Changes to a nanobody against a HotDog ACOT-type domain protein

The target was a HotDog ACOT-type domain-containing protein from Eubacteriales: MKTYRSTHLIKPEDLNHHQNLYAGRGIEWMVEAAFVAAALTHGDSSGLLYRNTHQFSFNKSVEPGEIVSYYSTVVRAGRTSLTVRAALIAEQSGELRAEGYVTFVTVKSHTHELVAHGLELDEAVSQEEQAWRDKAERFFTG

The starting nanobody, numbered sequentially rather than by an antibody scheme, was: QVQLVESGGGLVQVGGSLRLSCVVSGSITRLEFIGWYRQAPGKRREMVADILNDDSIIYAGSVKGRFTISRDNAKKTSYLQMNNVKPEDTGVYYCRLIVGANYWGQGTQVTVSS

Modelled complex:
């Protein structure tokens, strides 16, 4: 699946009282980046609704003046759902700061009735990508 | 398994040239985001050059005009041509690939001597 990039500059309004990126802001940006990845992969943004954040790990703080990007890829396609893995990377160092999994459902825009999207995943490019796909499946079976 | 193996590091004189290679192995159809990073002793790892999935290229200001990054998708290889090297170019050079995941090579040492 294609990977999508969303880039942010850390501004004073994005900081918590410790002068690091506010975790709520990091989650907001994750959901937005994941939505963009799902919408561009599906080809229709008007029929996607947020359903669930399965997991979010904010492993290292993000400091003022860092440039960060979410790299987001669809890792699961259910009949009426798409799950995106989003990874937050500091662009200056290349270090992983956070990651999470977000599910959207495909709906009719007005009624919010669930509809099949007809997407299938391509071949995973690595065992690591297959592990993320397997992890995403476990959110629905376990 | 996706693996990245850097090569071409070594000792180079100030003002000299060096070419680094990063060979990507495994089941991979394209090099979406491929780039080079370096870490000098006692410093944080920093971006040197990056090729985006739209083929646009970003260079760090410190290497712009001296270094050239390229990508050969058929060979699954990225190159970093280092020209007019300076003492501050000394460090371990890492290849990084993003294709769903963030993959790193083991690094190759570049030492610039006077």
């Amino acid at each position: 699946m294609k990977t999508y990039r969303s880039t942010h500059l850390i501004k004073p309004e994005d900081l918590n009282h410790h002068q690091n990126l506010y975790a709520g802001r990091g989650i907001e940006w994750m959901v937005e980046a994941a939505f963009v990845a799902a919408a561009l992969t599906h080809g229709d943004s008007s029929g996607l609704l947020y359903r669930n954040t399965h997991q979010f790990s904010f492993n290292k703080s993000v400091e003022p003046g860092e440039i960060v990007s979410y790299y987001s890829t669809v890792v699961r396609a259910g009949r009426t759902s798409l799950t995106v893995r989003a990874a937050l990377i500091a662009e200056q160092s290349g270090e992983l700061r956070a990651e999470g999994y977000v599910t959207f459902v495909t709906v009719k825009s007005h009624t919010h009735e669930l509809v099949a999207h007809g997407l299938e995943l391509d071949e995973a490019v690595s065992q690591e990508e297959q592990a993320w796909r397997d992890k995403a499946e476990r959110f629905f079976t376990g | 398994q996706v693996q990245l193996v850097e090569s071409g590091g070594g000792l180079v004189q100030v003002g000299g040239s060096l070419r680094l290679s990063c060979v990507v192995s495994g089941s991979i159809t394209r090099l979406e985001f491929i780039g080079w990073y370096r870490q000098a002793p006692g410093k944080r790892r920093e971006m040197v050059a990056d090729i985006l999935n739209d083929d646009s290229i970003i260079y760090a200001g410190s290497v712009k005009g001296r270094f050239t990054i390229s990508r050969d998708n058929a060979k699954k290889t990225s190159y970093l041509q280092m020209n007019n090297v300076k003492p501050e170019d000394t460090g371990v050079y890492y290849c990084r690939l993003i294709v769903g995941a963030n993959y790193w090579g083991q690094g190759t040492q570049v030492t610039v001597s006077s």

All structures and binding effects here were computed, not measured.

The D50N variant was predicted to bind more tightly than the starting nanobody. In CDR2, D50 had sat close to the target's E91, putting two negative charges together. Asparagine, similar in size but neutral, only grazed E91 and probably relieved that repulsion. The binder's I98 also picked up packing against target I89. This variant became the working design.

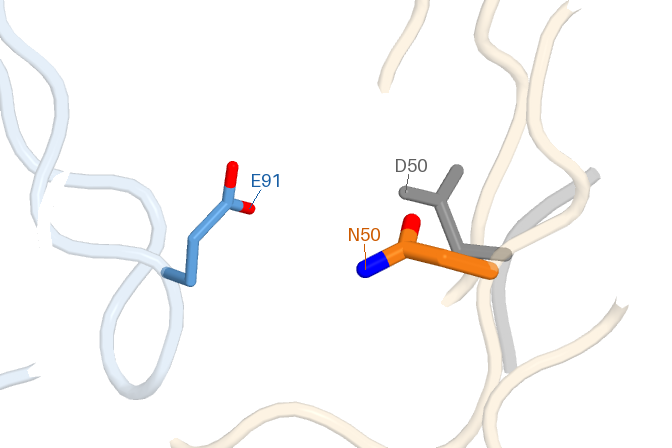
D50N beside target E91, with the old side chain in gray, the new one in orange and target residues in blue. Throughout, dashed lines are the polar contacts of just the one model drawn; only those that persist from model to model count as bonds in the text.

The F33V+G100S variant was predicted to associate far less readily than the working design, and had no reliable pose. F33 in CDR1 had packed against the target's T3, R5 and Y71, while the backbone of G100 in CDR3 hydrogen-bonded to target T3 and R85. Valine lacks the ring's reach, and serine might crowd that close approach, but either could have been responsible.

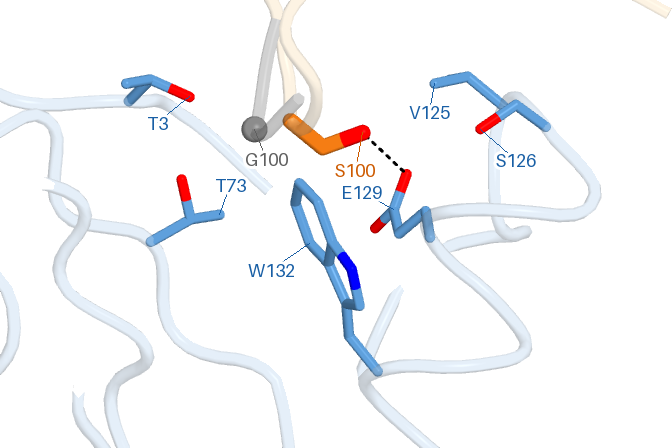
G100S with target T3, T73, V125, S126, E129 and W132.

With R96L, predicted recognition of the target was far poorer, and the complex could not be modelled with confidence. R96 in CDR3 had only brushed the target's I89 and G94, so its direct contacts did not explain such a large loss.

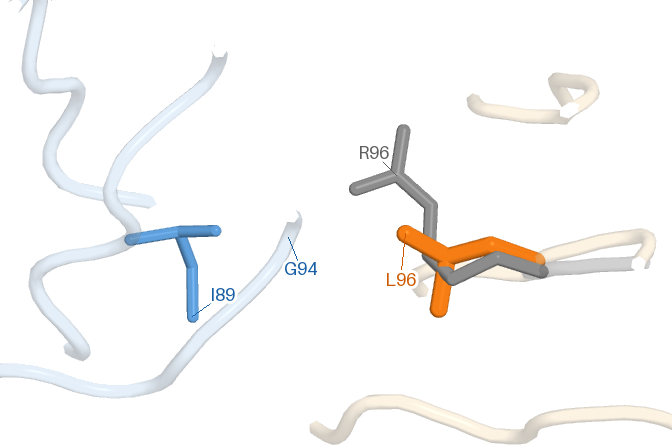
R96L with target I89 and G94.

The modelled grip of F33M+I98G loosened greatly, leaving no dependable pose. Both original residues had packed on the target's Y71, with I98 in CDR3 also lying against target I89. Trading a rigid ring for a flexible chain while deleting a branched side chain plausibly undid this packing, though the two effects could not be separated.

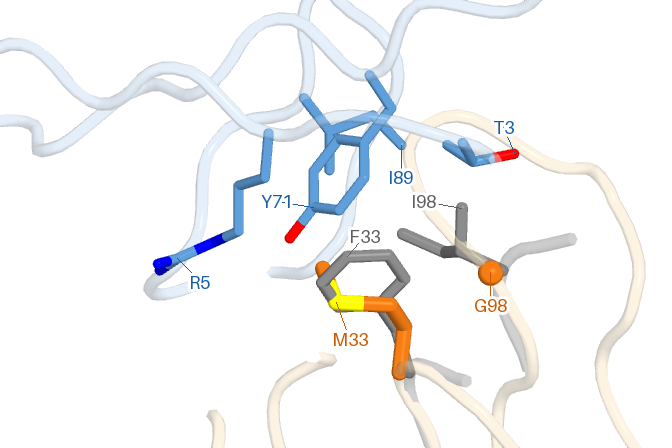
F33M+I98G laid onto the earlier design's pose, with target T3, R5, Y71 and I89.

R96H+I98Y was predicted to be a far worse binder than the working design, again with an uncertain pose. Tyrosine may have been too bulky for isoleucine's place against the target's Y71 and I89. However, the binder also lost R96, whose replacement by leucine had been costly on its own.

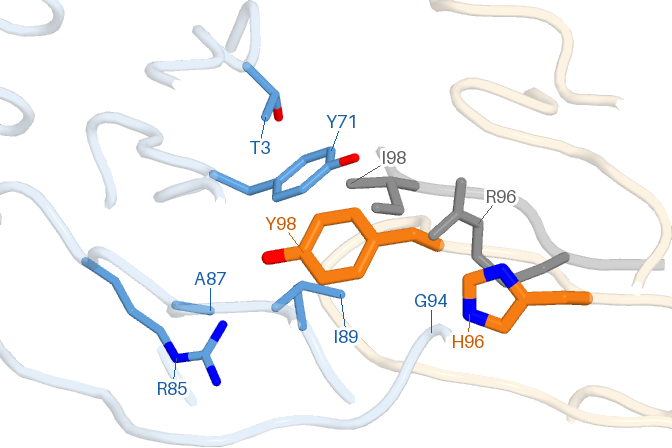
R96H+I98Y with target T3, Y71, R85, A87, I89 and G94.

F33W was predicted to bind far more weakly, and no convincing complex emerged. This change stood alone and kept an aromatic ring, so aromaticity was not enough. The larger indole probably did not fit where phenylalanine had rested on the target's T3, R5 and Y71.

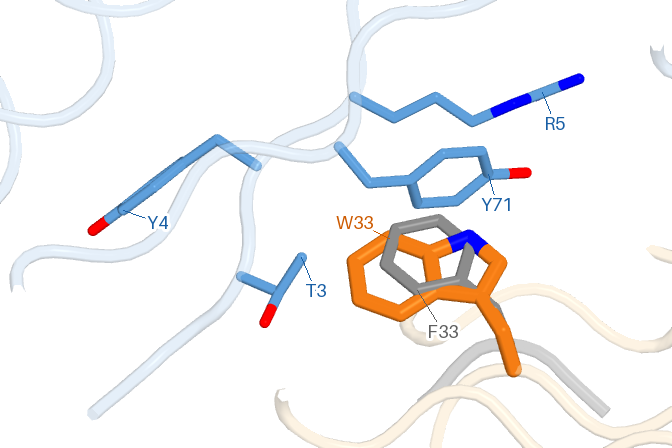
F33W with target T3, Y4, R5 and Y71.

E32F+F33M was expected to associate far less readily, and its placement was unresolved. In the starting complex, E32 of CDR1 had hydrogen-bonded to the backbone of target T3, which a phenylalanine side chain cannot do. Since the ring at binder position 33 went too, the loss could not be assigned to either change.

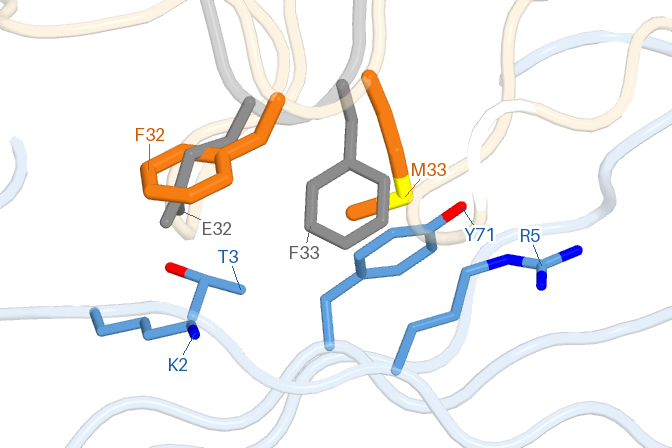
E32F+F33M with target K2, T3, R5 and Y71.

With A101L, predicted recognition was poorer than in the working design. A101 in CDR3 had packed on the target's W132. Leucine kept that contact and reached target E128, while the binder's Q1 gained a hydrogen bond to target Q127. The added contacts did not pay off, perhaps because a purely nonpolar side chain was a poor neighbor for the glutamate.

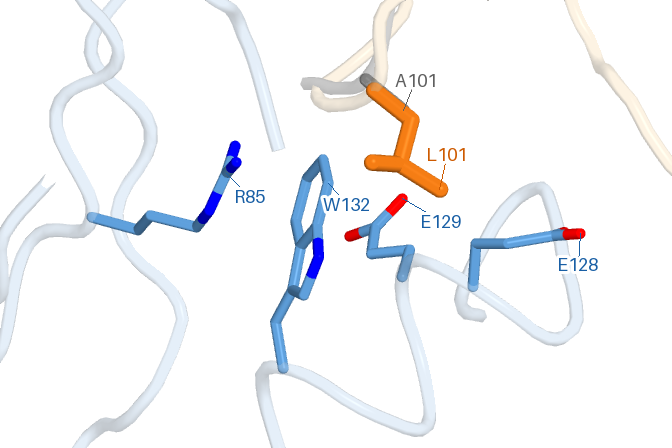
A101L with target R85, E128, E129 and W132.

The predicted grip of N50L+Y103L loosened, and its pose was uncertain. N50 had scarcely met the target's E91, whereas Y103 in CDR3 had hydrogen-bonded to target S126 and packed on it and E128. Leucine cannot make that bond, which is one possible cause, but placing a greasy side chain near E91 could also have contributed.

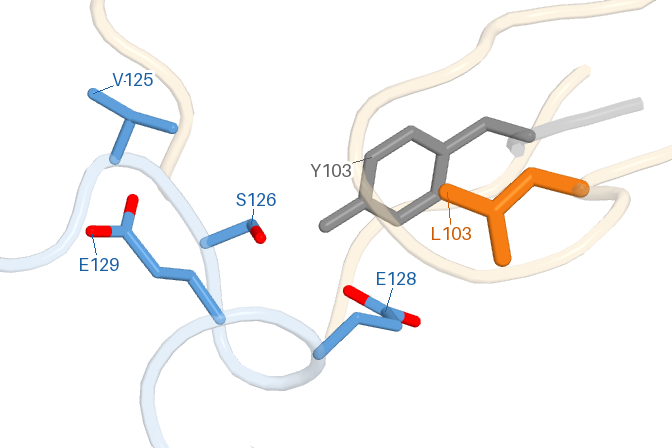
Y103L with target V125, S126, E128 and E129.

R96W was predicted to be about as good a binder as the working design. Where arginine had skimmed the target's I89 and G94, tryptophan packed on target Y71, while the binder's N102 lost its packing on I89. Gain and loss may have cancelled. Given the leucine result, this position might need a large side chain more than a positive charge. The working design kept R96.

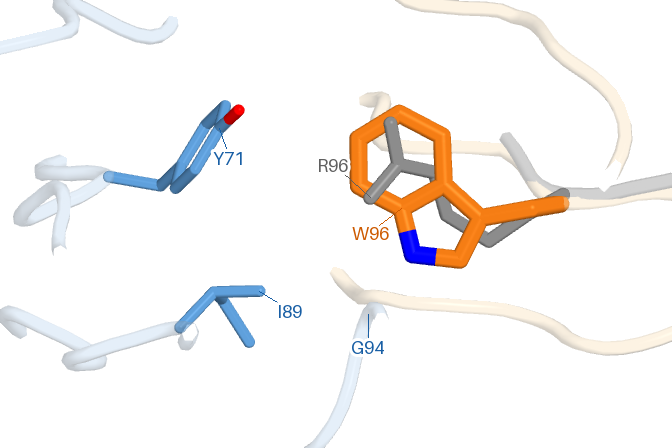
R96W with target Y71, I89 and G94.

I98T+G100R was predicted to bind far more weakly, with no trustworthy pose. Threonine offered a smaller, more polar surface to the target's Y71 and I89. Arginine added bulk and positive charge where the glycine backbone had bonded to target T3 and R85. Either mismatch might have sufficed.

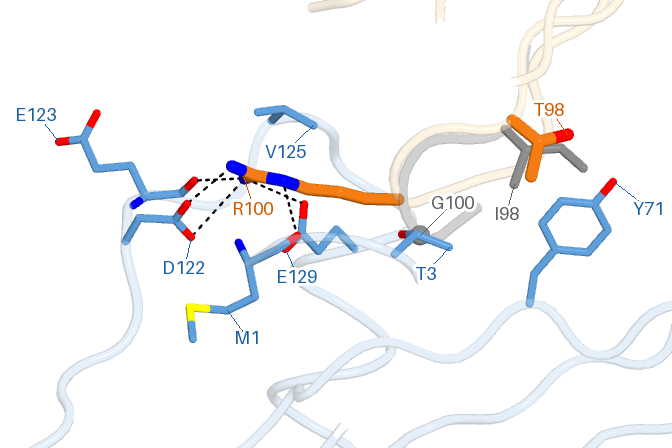
I98T+G100R with target M1, T3, Y71, D122, E123, V125 and E129.

S27T was expected to associate about as readily as the working design. S27 in CDR1 had made only glancing contact with the target's V125, and threonine was just as loosely engaged with V125 and A124. An extra methyl at this edge apparently mattered little, and it was not kept.

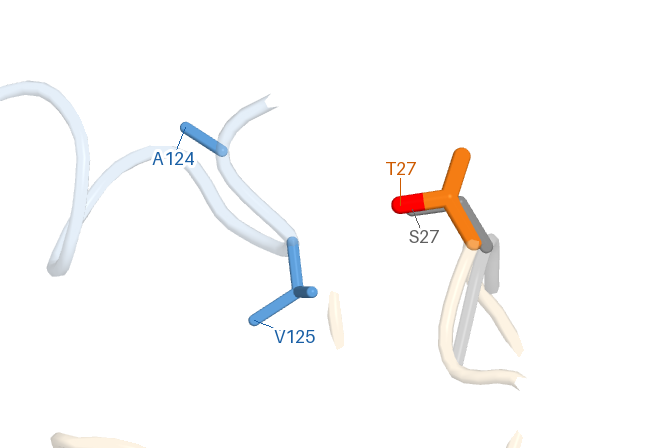
S27T with target A124 and V125.

With N53Q, predicted recognition was poorer. In the working design, N53 of CDR2 lay only lightly against the target's K2 and T3. The longer glutamine packed on K2 and hydrogen-bonded to the T3 backbone, so the contacts looked better and did not account for the decline.

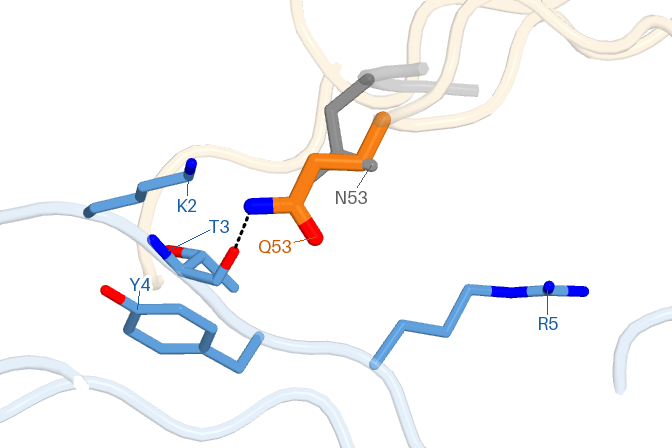
N53Q with target K2, T3, R5 and Y4.

The modelled grip of F33L loosened greatly, and the binder could not be placed reliably. Leucine preserved hydrophobicity but gave up the flat ring that had lain on the target's T3, R5 and Y71. Together with F33W, this suggested a need for phenylalanine's particular size and shape.

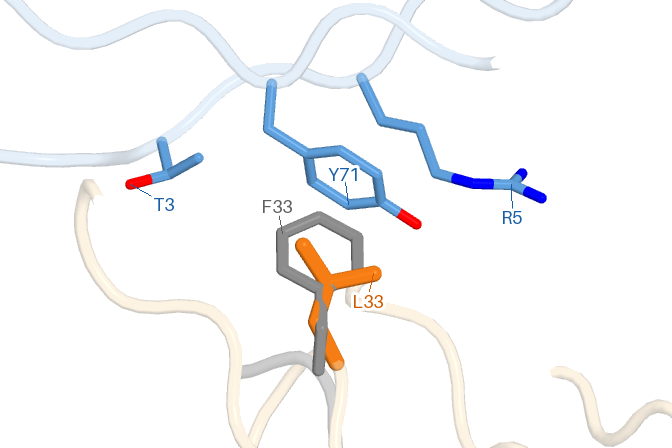
F33L laid onto the earlier design's pose, with target T3, R5 and Y71.

A101H was predicted to be a better binder than the working design. Histidine retained alanine's packing on the target's W132, added packing on target L96 and hydrogen-bonded to target R85. The binder's V2 also came to pack on target V125. Since leucine had hurt here, the benefit probably came from a ring able both to pack and to hydrogen-bond, rather than from bulk alone. A101H joined D50N in the working design.

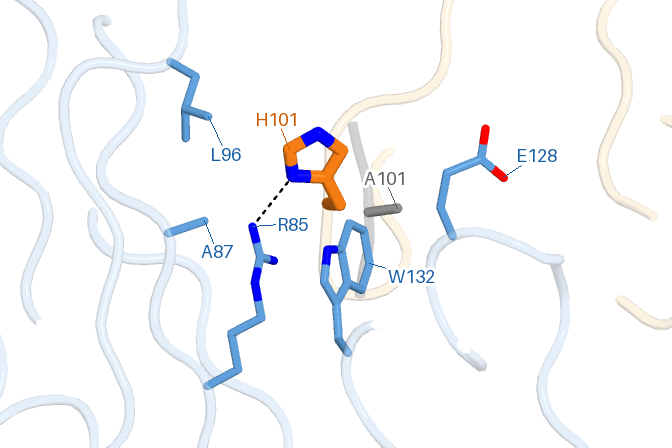
A101H with target R85, A87, L96, E128 and W132.

L52F+V99H was predicted to bind more tightly than that updated working design. F52 in CDR2 packed on the target's R5, as leucine had, and H99 in CDR3 packed on target V125, as valine had. Elsewhere, the binder lost Q1 packing on target Q127, N102 packing on target I89 and an R45 hydrogen bond to the backbone of target S93. An aromatic face can suit an arginine, but the contacts did not explain the gain, and neither change was tested alone. Both were kept.

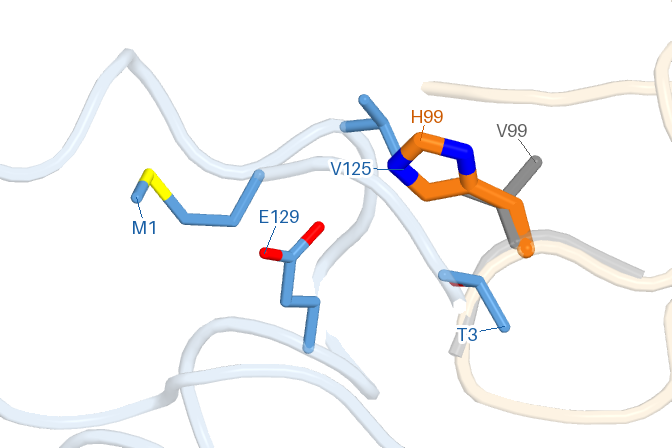
V99H with target M1, T3, V125 and E129.

The best design therefore carried D50N+L52F+V99H+A101H. It was predicted to bind far better than the start, although confidence in its interface was only moderate.

Its sequence was: QVQLVESGGGLVQVGGSLRLSCVVSGSITRLEFIGWYRQAPGKRREMVANIFNDDSIIYAGSVKGRFTISRDNAKKTSYLQMNNVKPEDTGVYYCRLIHGHNYWGQGTQVTVSS

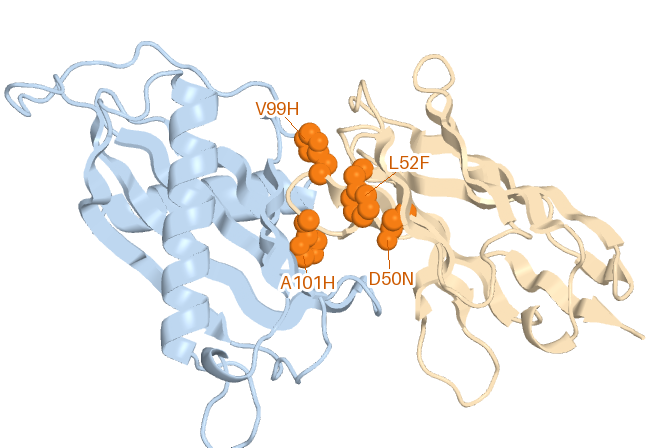
The whole final complex, with the target in pale blue, the binder in pale orange and side chains that differ from the start as orange spheres.

For this target, the predictions favor phenylalanine at binder position 33, against the target's strand residues R5 and Y71 and nearby T3. They also support keeping the hydrophobic I98 on target Y71 and I89, the G100 backbone bonded to target T3 and R85, and Y103 bonded to target S126, although those three binder positions were only ever changed in pairs. The binder's framework supplied the other side of the modelled interface, with Y37, M47 and W104 along the target's E91 to G94 stretch, but was never varied.

The predicted gains favor a neutral amide at binder position 50 near target E91, a polar ring at 101 between target R85 and W132, and F52 with H99 as a pair. Position 96 appears to need a large side chain, with arginine and tryptophan about equal. The predictions argue against a negative charge facing target E91, and against leucine or tryptophan at binder position 33, leucine at 96 or 101, and glutamine at 53, even where a change seems to add contacts.